The target is a bacterial very short patch repair protein: MDNLTPSQRTKNMKAIRSSETKIEQTLRKALWHEGIRYRKNYNKLIGKPDIVITKHKIAIFCDGDFWHGKNDCEEKINSNRKFWIEKIKQNKERDLNITLTLRDQGWTVLRFWETDIKTDLQSCIKEILKHINK

The starting binder is an antibody Fv: VH: EVQLVQSGAEVKKPGESLKISCKGSGYIFNIGRIAWVRQMPGKGLEWMGMIWPNSGVTRYSPSFQGQVTISADKSITTAYLQWSSLKASDTAMYYCARFDTLANIPYDYWGQGTLVTVSS VL: DIVMTQTPLSSPVTLGQPASISCRSSQSLVYLGGFSLLSWLQQRPGQPPRLLIYKAFLAASGVPDRFSGSGAGTDFTLKISRVEAEDVGVYYCMQYSKPPFTFGGGTKVEIK

Co-folded model of the target and the binder:
């Protein structure tokens, strides 16, 4: 069993979301090529969105289940089934609350999973552009 | 409670157009994705494509690209599957399913299905 | 497209006995988190599909403990520890790592 408590895993997930990742970098580069100006590390908003387009009030979250794992991480993930089910439930509840709060504040909230960005980047960009061109 | 309610069964002739619907409720429609899945009589499941309802961006399976149109009207939380000209080979059960984007859980809720029968 | 190969085609099982269904993908389903993006669906006769397992081994809401998933990468297994009458139906694996999402051919579980 890994030595992280649910609270420690939550803290690790927040740290990862607050720092630049390869997936965030991929999306940011694509936005740059589209000529879109954005802010990273914009800490004035709840949930610390990974990308903020302040002109259009767009908050973007790059979601993922994080492991800096080597091949042996799959075995540890499997051995912690109950932990991961509860973790995913807690993250979903947290992210729903963040999304609703930001929408109540007038923000457009977009959420993209790492697999979306890796395998369907153009759809992610089209989604963002749709809200800019409104 | 999350629900996907599809339009009723259809009996059509070859060459006719058809648009069937899938109405979602009990969740934030704009952040959930909707897929359409075909099941031919006695056969397995085939992923036809999906739509991001907020933007209308679609992704089709190559087998269905150009054969159907997937669309959504977010104001009434409804996704659609449409044929401009039906063929007898379009006779099948059609399901819609929701992708839970918040948790990255595929197709945790399904519509009841719409039976489409195309015969001369 | 990622091809999903499912065996057996049919699994007749004595009530209360285990059932085991295999699924193999033509390429790895592992993504940047270490999870394999593989789900298992149940389709009871006359009903729409129902999600049982996602990420290869995580049970969906409301799924009984007798259903378990295992495997990673390209080889996956769904087990039903004690088959009940309501478990009759067709079971499908599906990959969701890369569009187009694709299903296995299905395995019919039936009581003999």
């Amino acid at each position: 069993m890994d030595n992280l408590t649910p609270s420690q895993r939550t803290k690790n997930m927040k740290a990862i979301r607050s720092s630049e990742t390869k997936i965030e970098q991929t999306l940011r580069k694509a936005l740059w090529h589209e000529g879109i100006r954005y802010r990273k590390n914009y800490n004035k908003l709840i949930g610390k969105p990974d990308i903020v387009i302040t002109k259009h009030k767009i908050a973007i979250f790059c979601d993922g289940d994080f492991w800096h794992g080597k091949n042996d991480c799959e075995e540890k993930i499997n051995s912690n089934r109950k932990f991961w089910i509860e973790k995913i439930k807690q993250n979903k509840e947290r992210d729903l609350n963040i999304t609703l709060t930001l929408r109540d504040q007038g923000w457009t909230v977009l959420r993209f999973w790492e697999t979306d960005i890796k395998t369907d980047l153009q759809s992610c960009i089209k989604e963002i552009l749709k809200h800019i061109n409104k | 409670e999350v629900q996907l309610v599809q339009s009723g069964a259809e009996v059509k002739k070859p060459g006719e157009s058809l648009k069937i619907s899938c109405k979602g409720s009990g969740y934030i429609f704009n952040i959930g994705r909707i897929a359409w899945v075909r099941q031919m009589p006695g056969k397995g499941l085939e992923w036809m494509g999906m739509i991001w309802p907020n933007s209308g961006v679609t992704r089709y399976s190559p087998s269905f690209q150009g054969q159907v149109t997937i669309s959504a009207d977010k104001s009434i939380t409804t996704a659609y599957l449409q044929w401009s000209s039906l063929k007898a080979s379009d006779t099948a059960m059609y399901y819609c399913a929701r992708f839970d984007t918040l948790a990255n859980i595929p197709y945790d809720y399904w519509g009841q299905g719409t039976l489409v029968t195309v015969s001369s | 497209d990622i091809v999903m190969t499912q065996t057996p085609l049919s699994s007749p099982v004595t009530l209360g006995q285990p059932a085991s269904i295999s699924c193999r993908s033509s390429q790895s389903l592992v993504y940047l988190g270490g999870f394999s993006l593989l789900s298992w669906l149940q389709q009871r006769p006359g009903q729409p599909p129902r999600l049982l397992i996602y990420k290869a081994f995580l049970a969906a809401s409301g799924v009984p403990d007798r259903f378990s998933g295992s495997g990673a990468g390209t080889d996956f297994t769904l087990k039903i520890s004690r088959v009940e009458a309501e478990d009759v139906g067709v079971y499908y694996c599906m990959q969701y790592s890369k569009p187009p999402f694709t299903f296995g051919g299905g395995t019919k579980v039936e009581i003999k």

Binder residues carry the prefix HC (heavy chain) or LC (light chain), and unprefixed residues belong to the target. Numbering is sequential along each chain. All structures and outcomes are computed, and none has been confirmed by experiment.

The site is largely helical. In the starting model, CDR-H3 lies against K92, L96 and W113, while CDR-H2 follows the helix running through S123 to H131. The light chain covers E114, T115 and a patch around W84. Salt bridges reach D65, K92, D116 and D120. The starting design is the first lead, and each step is compared with the lead it is made from.

Adding HC V57→Q + LC K55→M to the binder is predicted to make binding weaker. In the starting design, HC V57 rests against S123 and K126, and LC K55 forms a salt bridge with D65. Methionine cannot supply that charge, and glutamine is longer and more polar than valine. Either swap could be responsible, and the variant has no reliable modelled placement to tell them apart. The starting design remains the current lead.

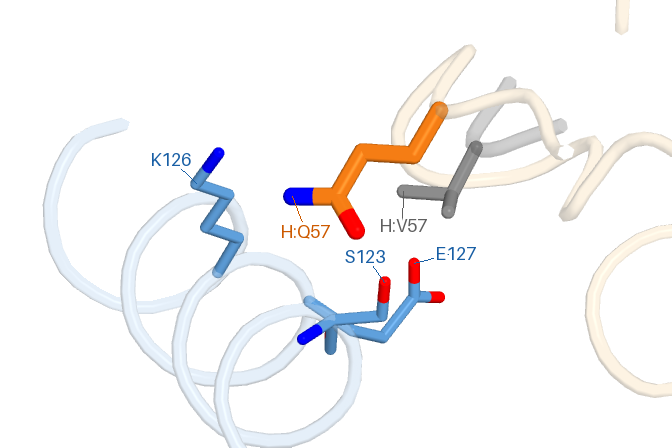
HC V57→Q beside S123, K126 and E127, with the old side chain in gray, the new one in orange and target residues in blue. Dashes in these pictures mark polar contacts in a single prediction; the text goes by what most predictions agree on, which may be fewer bonds.

For the LC S97→Y variant, predicted binding to the target improves. The serine in CDR-L3 only grazes T119. Tyrosine packs against it, hydrogen-bonds to K118 and makes backbone hydrogen bonds with T115 and T119, so its longer reach plausibly fills space that serine leaves open. Elsewhere, LC F57 gains contact with W67 and LC P99 with D120, while HC S55 loses its packing against E127 and its backbone hydrogen bond with K130. The swap is carried forward.

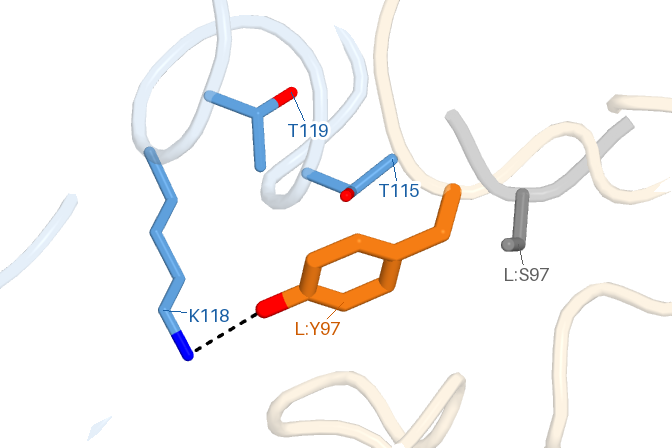
LC S97→Y with target residues T115, K118 and T119.

With HC N104→F + LC Y97→S, the modelled complex seems much more loosely bound. This step gives up the tyrosine just gained and replaces the CDR-H3 asparagine that lies against W113. The variant differs from the starting design only at HC 104, yet cannot be placed with confidence, which suggests that phenylalanine fits poorly there. Neither swap is kept.

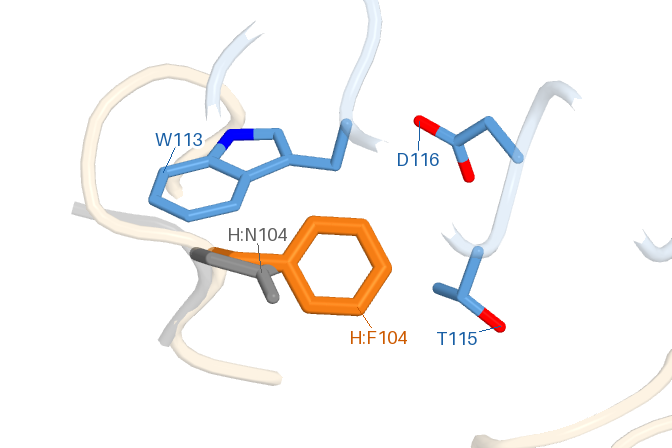
HC N104→F laid onto the earlier design's pose, near W113, T115 and D116.

Adding HC L102→D + LC L37→T is expected to make binding much weaker. In the current lead, HC L102 of CDR-H3 sits against K92 and L96, and LC L37 of CDR-L1 against T115. Both swaps trade leucine for a smaller, more polar residue and probably sacrifice nonpolar packing, though no dependable structure is available to show it. Both leucines stay.

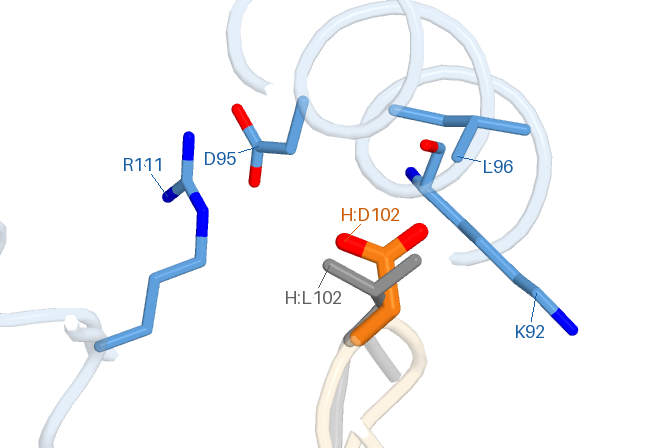
HC L102→D overlaid on the earlier pose, with K92, D95, L96 and R111.

For the LC F35→S variant, computed binding deteriorates sharply. The phenylalanine in CDR-L1 lies against D65, W67 and W84, and without it the binding geometry becomes uncertain. Because the swap is made alone, the loss belongs to this position. A small hydroxyl side chain presumably cannot cover the tryptophan surfaces as a ring does, and the current lead keeps phenylalanine.

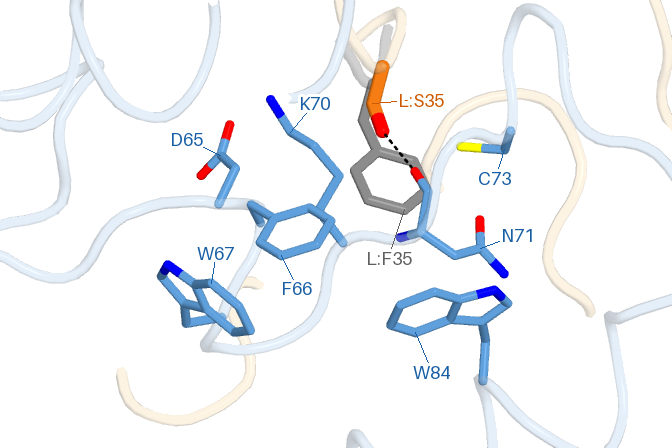
LC F35→S among target residues including D65, F66, W67 and W84.

With HC R59→M, the predicted complex seems far more loosely bound. This CDR-H2 arginine forms a salt bridge with D120, in a target loop. Methionine keeps much of the length but none of the charge, and the variant finds no well-defined position on the target. The charge pair is the likely requirement, and the arginine is retained.

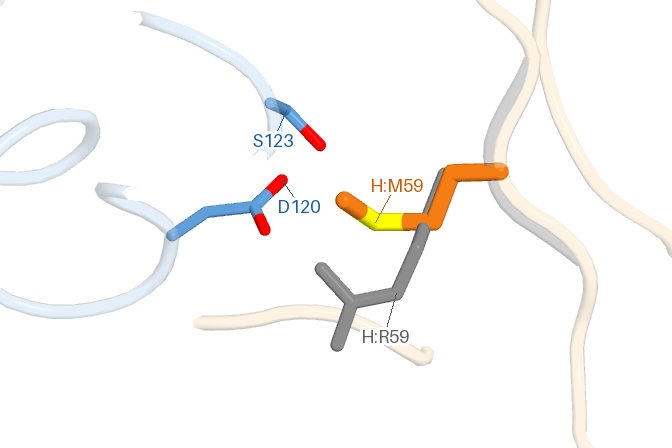
HC R59→M superimposed on the earlier pose, beside D120 and S123.

Adding HC L102→A + LC G34→A should make predicted binding much weaker. Alanine lacks most of the side chain that HC L102 presents to K92 and L96. LC G34 only brushes W67, but glycine may permit a CDR-L1 shape that alanine resists. The variant's structure is too uncertain to separate these explanations, and the current lead is unchanged.

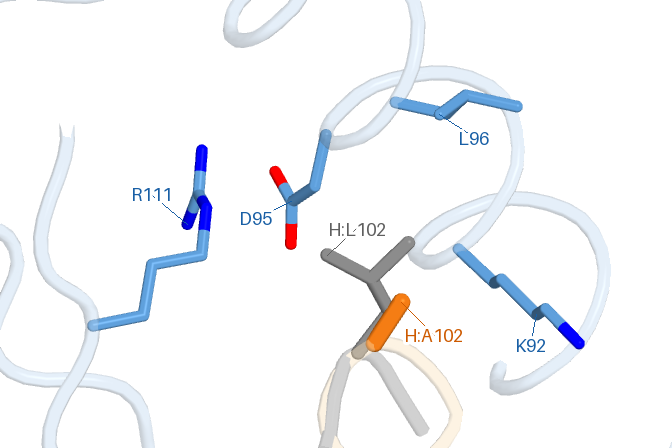
HC L102→A laid onto the earlier pose, near K92, D95, L96 and R111.

For the HC D100→W + LC K55→H variant, binding is predicted to deteriorate greatly. Each swap removes a salt-bridge partner: HC D100 in CDR-H3 pairs with K92, and LC K55 in CDR-L2 with D65. Tryptophan is bulky and neutral, while histidine is shorter than lysine and mostly uncharged. Lost charge pairing is a reasonable explanation, although no trustworthy arrangement emerges. The pair is discarded.

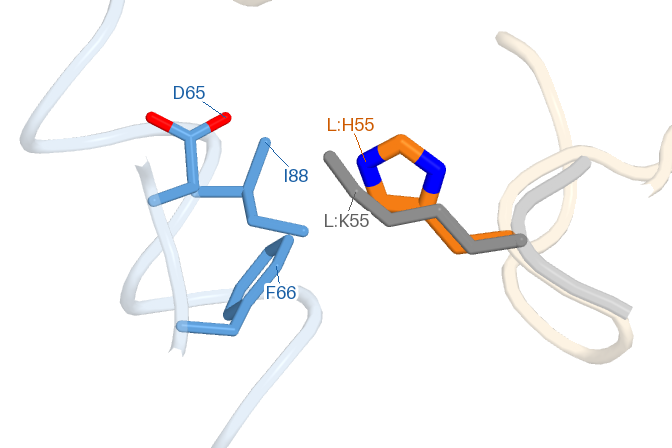
LC K55→H with target residues D65, F66 and I88.

With HC I31→L + HC N54→S, the modelled complex seems more tightly bound. In CDR-H2, serine keeps the hydrogen bond that asparagine makes to H131 and adds one to E127, suggesting that a short hydroxyl group suits this polar helix face. In CDR-H1, isoleucine lightly touches T99 and R103, and leucine skims only T99. HC L102 also gains packing against R111. The contacts change more at HC 54 than at HC 31, but neither swap is tested alone. Both enter the current lead.

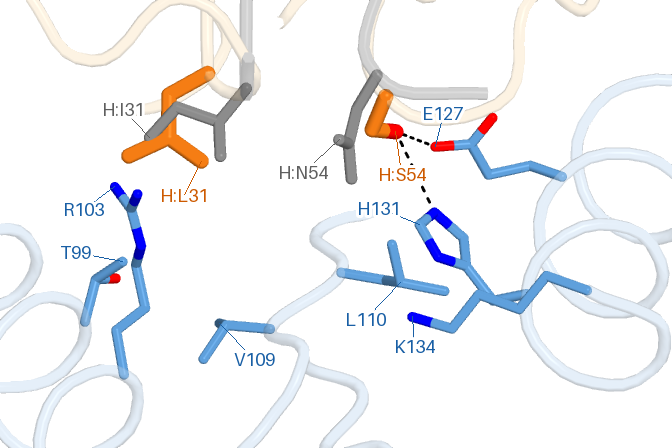
HC I31→L + HC N54→S with target residues including T99, R103, E127 and H131.

Adding HC N30→T + LC Y31→A is expected to make binding tighter. HC N30 in CDR-H1 has no consistent target contact, whereas threonine hydrogen-bonds to R103. In CDR-L1, alanine gives up most of the tyrosine's packing against E114 and T115, but neighboring LC L32 gains a backbone hydrogen bond with E114, perhaps because the loop settles differently without the ring. Meanwhile, HC W52 loses contact with F112 and HC L102 with R111, and HC S54 loses its hydrogen bond to E127. These mixed changes do not show which swap helps, and both are carried forward.

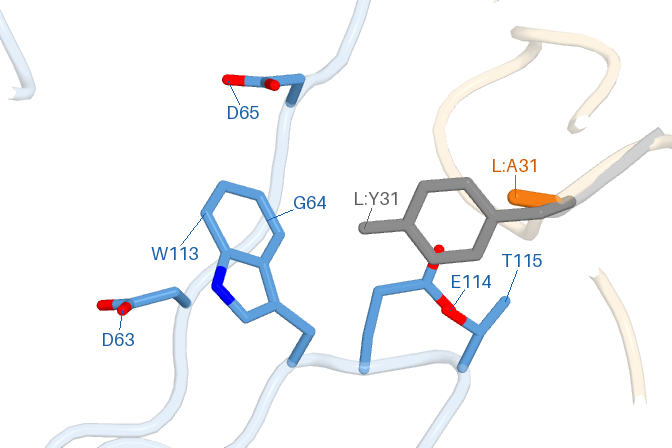
LC Y31→A near target residues including D65, W113, E114 and T115.

For the HC S55→F + LC G33→R variant, predicted binding falls steeply. In the current lead, HC S55 of CDR-H2 hydrogen-bonds to E127 and lies against E127 and K130, while LC G33 of CDR-L1 bonds backbone to backbone with W67. Phenylalanine has no hydroxyl, and arginine may disturb the close approach that glycine allows. The variant cannot be positioned reliably and is set aside.

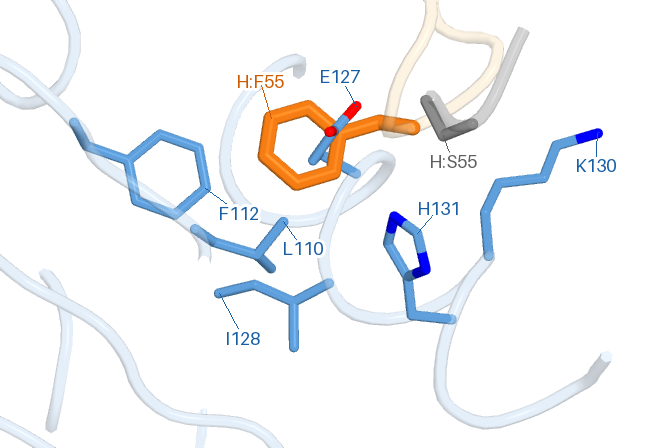
HC S55→F overlaid on the earlier pose, near F112, E127, K130 and H131.

With HC N104→Y + LC G33→I, the computed complex seems much more loosely bound. An aromatic ring again replaces the asparagine beside W113, and a branched side chain replaces the glycine that pairs with the W67 backbone. Crowding at either site is plausible, but the resulting geometry is unresolved. The current lead stands.

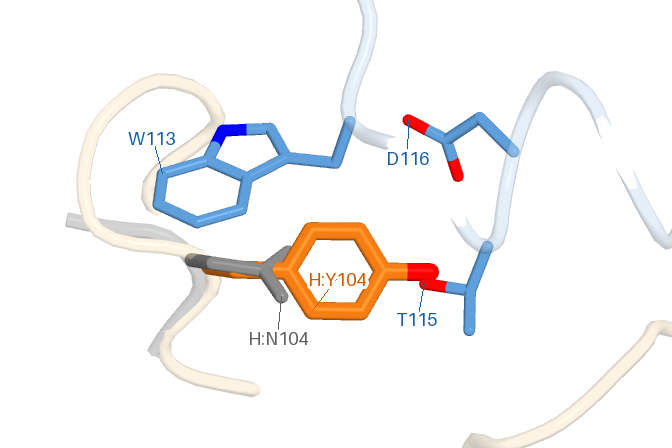
HC N104→Y superimposed on the earlier pose, with W113, T115 and D116.

Adding HC W52→K + HC N104→D is predicted to weaken binding severely. HC W52 in CDR-H2 lays a broad ring against S123 and E127, a surface that lysine cannot reproduce even though its charge complements the glutamate. Aspartate keeps the shape of HC N104 but brings a negative charge next to W113, in a region that also holds D116. With no credible placement for the variant, either explanation remains open. Neither swap is retained.

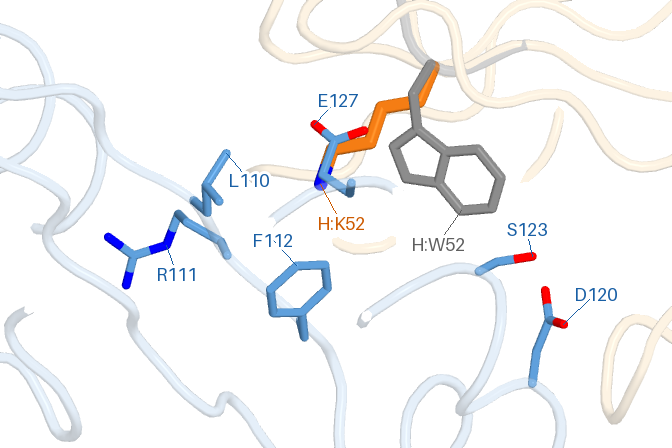
HC W52→K laid onto the earlier pose, near F112, D120, S123 and E127.

For the LC A31→H + LC Y97→S variant, modelled binding deteriorates greatly. Histidine packs against T115, which alanine hardly reaches. Serine, however, keeps only glancing contact with T115 and T119 and loses the tyrosine's hydrogen bonds to K118 and T119. Given the earlier single swap at LC 97, losing tyrosine probably accounts for part of the drop, although histidine may also contribute. The current lead keeps LC A31 and LC Y97.

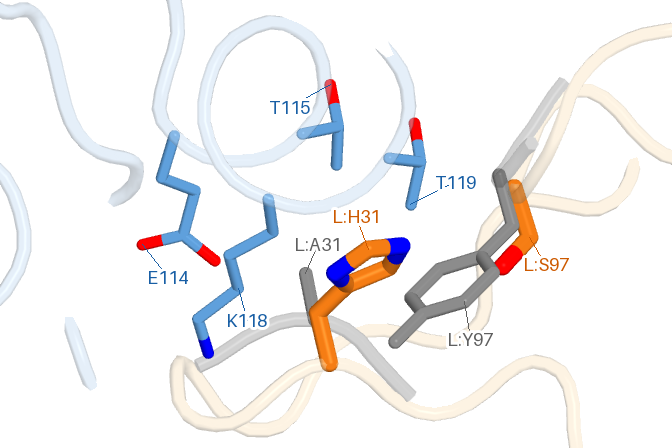
LC A31→H + LC Y97→S with E114, T115, K118 and T119.

With HC R33→Y, the predicted complex seems far more loosely bound. This CDR-H1 arginine forms a salt bridge with D116. Tyrosine offers bulk and a hydroxyl but no positive charge, and the variant has no clear binding orientation. As at HC 59, a single swap suggests that a target aspartate needs a cationic partner. The arginine stays.

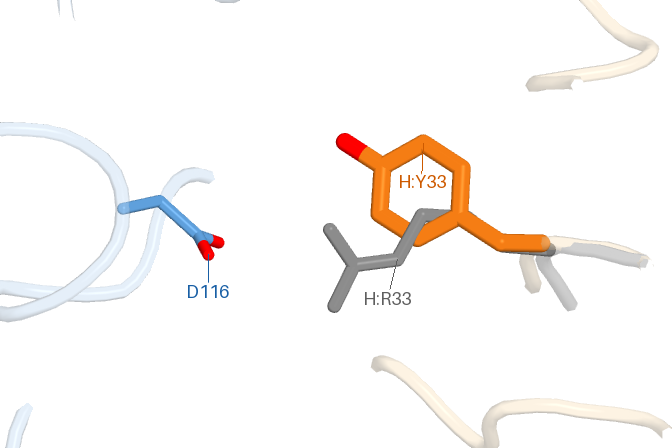
HC R33→Y overlaid on the earlier pose, beside D116.

Adding HC S55→Y + LC F35→L is expected to make binding much weaker. Tyrosine has a hydroxyl, but probably holds it too far out to mimic serine against E127 and K130. Leucine remains hydrophobic but lacks the flat face that LC F35 offers to W67 and W84. Both readings agree with earlier swaps at these positions, though the model is too uncertain to confirm either. The pair is dropped.

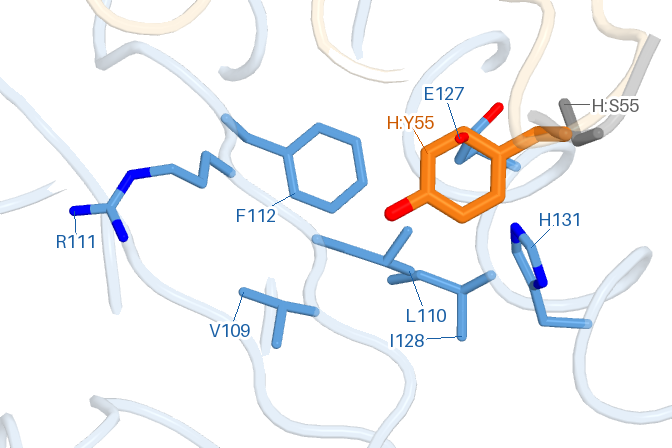
HC S55→Y superimposed on the earlier pose, near F112, E127, I128 and H131.

For the HC N104→V + LC G33→D variant, computed binding deteriorates sharply. Valine still lies against W113. Aspartate at LC 33 touches F66, but loses the backbone pairing with W67 and sits close to the like charge of D65. Nearby, LC F35 loses its packing against D65 and W67, and LC K55 its packing against D65. New contacts from HC R33 to W113 and from HC W52 to F112 and C124 do not compensate. The losses cluster around the aspartate, which suggests repulsion, although the swap is not isolated. Neither change is kept.

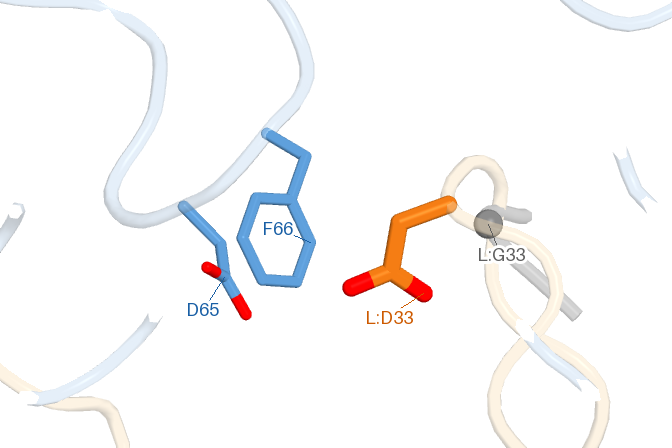
LC G33→D with target residues D65 and F66.

The best design of the series carries HC N30→T + HC I31→L + HC N54→S + LC Y31→A + LC S97→Y. Its interface is modelled with confidence, and it is predicted to bind far better than the starting design.

Its sequence is: VH: EVQLVQSGAEVKKPGESLKISCKGSGYIFTLGRIAWVRQMPGKGLEWMGMIWPSSGVTRYSPSFQGQVTISADKSITTAYLQWSSLKASDTAMYYCARFDTLANIPYDYWGQGTLVTVSS VL: DIVMTQTPLSSPVTLGQPASISCRSSQSLVALGGFSLLSWLQQRPGQPPRLLIYKAFLAASGVPDRFSGSGAGTDFTLKISRVEAEDVGVYYCMQYYKPPFTFGGGTKVEIK

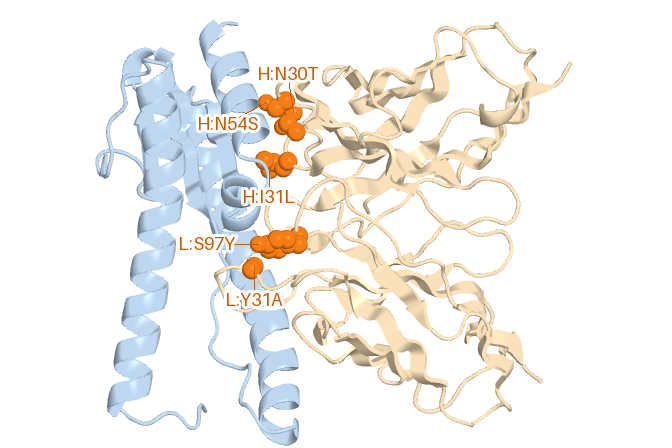
The whole final complex, with the target in pale blue, the binder in pale orange and side chains that differ from the start as orange spheres.

The predictions favor a binder that matches the target's charges. The clearest cases are arginine at HC 33 for D116 and at HC 59 for D120, each supported by a single swap. Lysine at LC 55 for D65 and aspartate at HC 100 for K92 fit the same pattern, on the evidence of paired swaps.

They also favor aromatic residues on the light chain: phenylalanine at LC 35 against W67 and W84, and tyrosine at LC 97 along T115, K118 and T119. Paired swaps give less direct support for leucine at HC 102 against K92 and L96, and for tryptophan at HC 52 against S123 and E127.

Elsewhere, compact residues are preferred. The best design uses threonine at HC 30 and serine at HC 54 and HC 55 to hydrogen-bond with R103, H131 and E127, respectively. It has asparagine at HC 104 beside W113, alanine at LC 31, and glycine at LC 33 for backbone pairing with W67.

The predictions argue against neutralizing the salt bridges or shrinking LC F35, LC Y97 or HC L102. With the caution due to paired swaps, they also disfavor aromatic rings at HC 55 or HC 104 and added side chains at LC 33, including an acidic one that would face D65.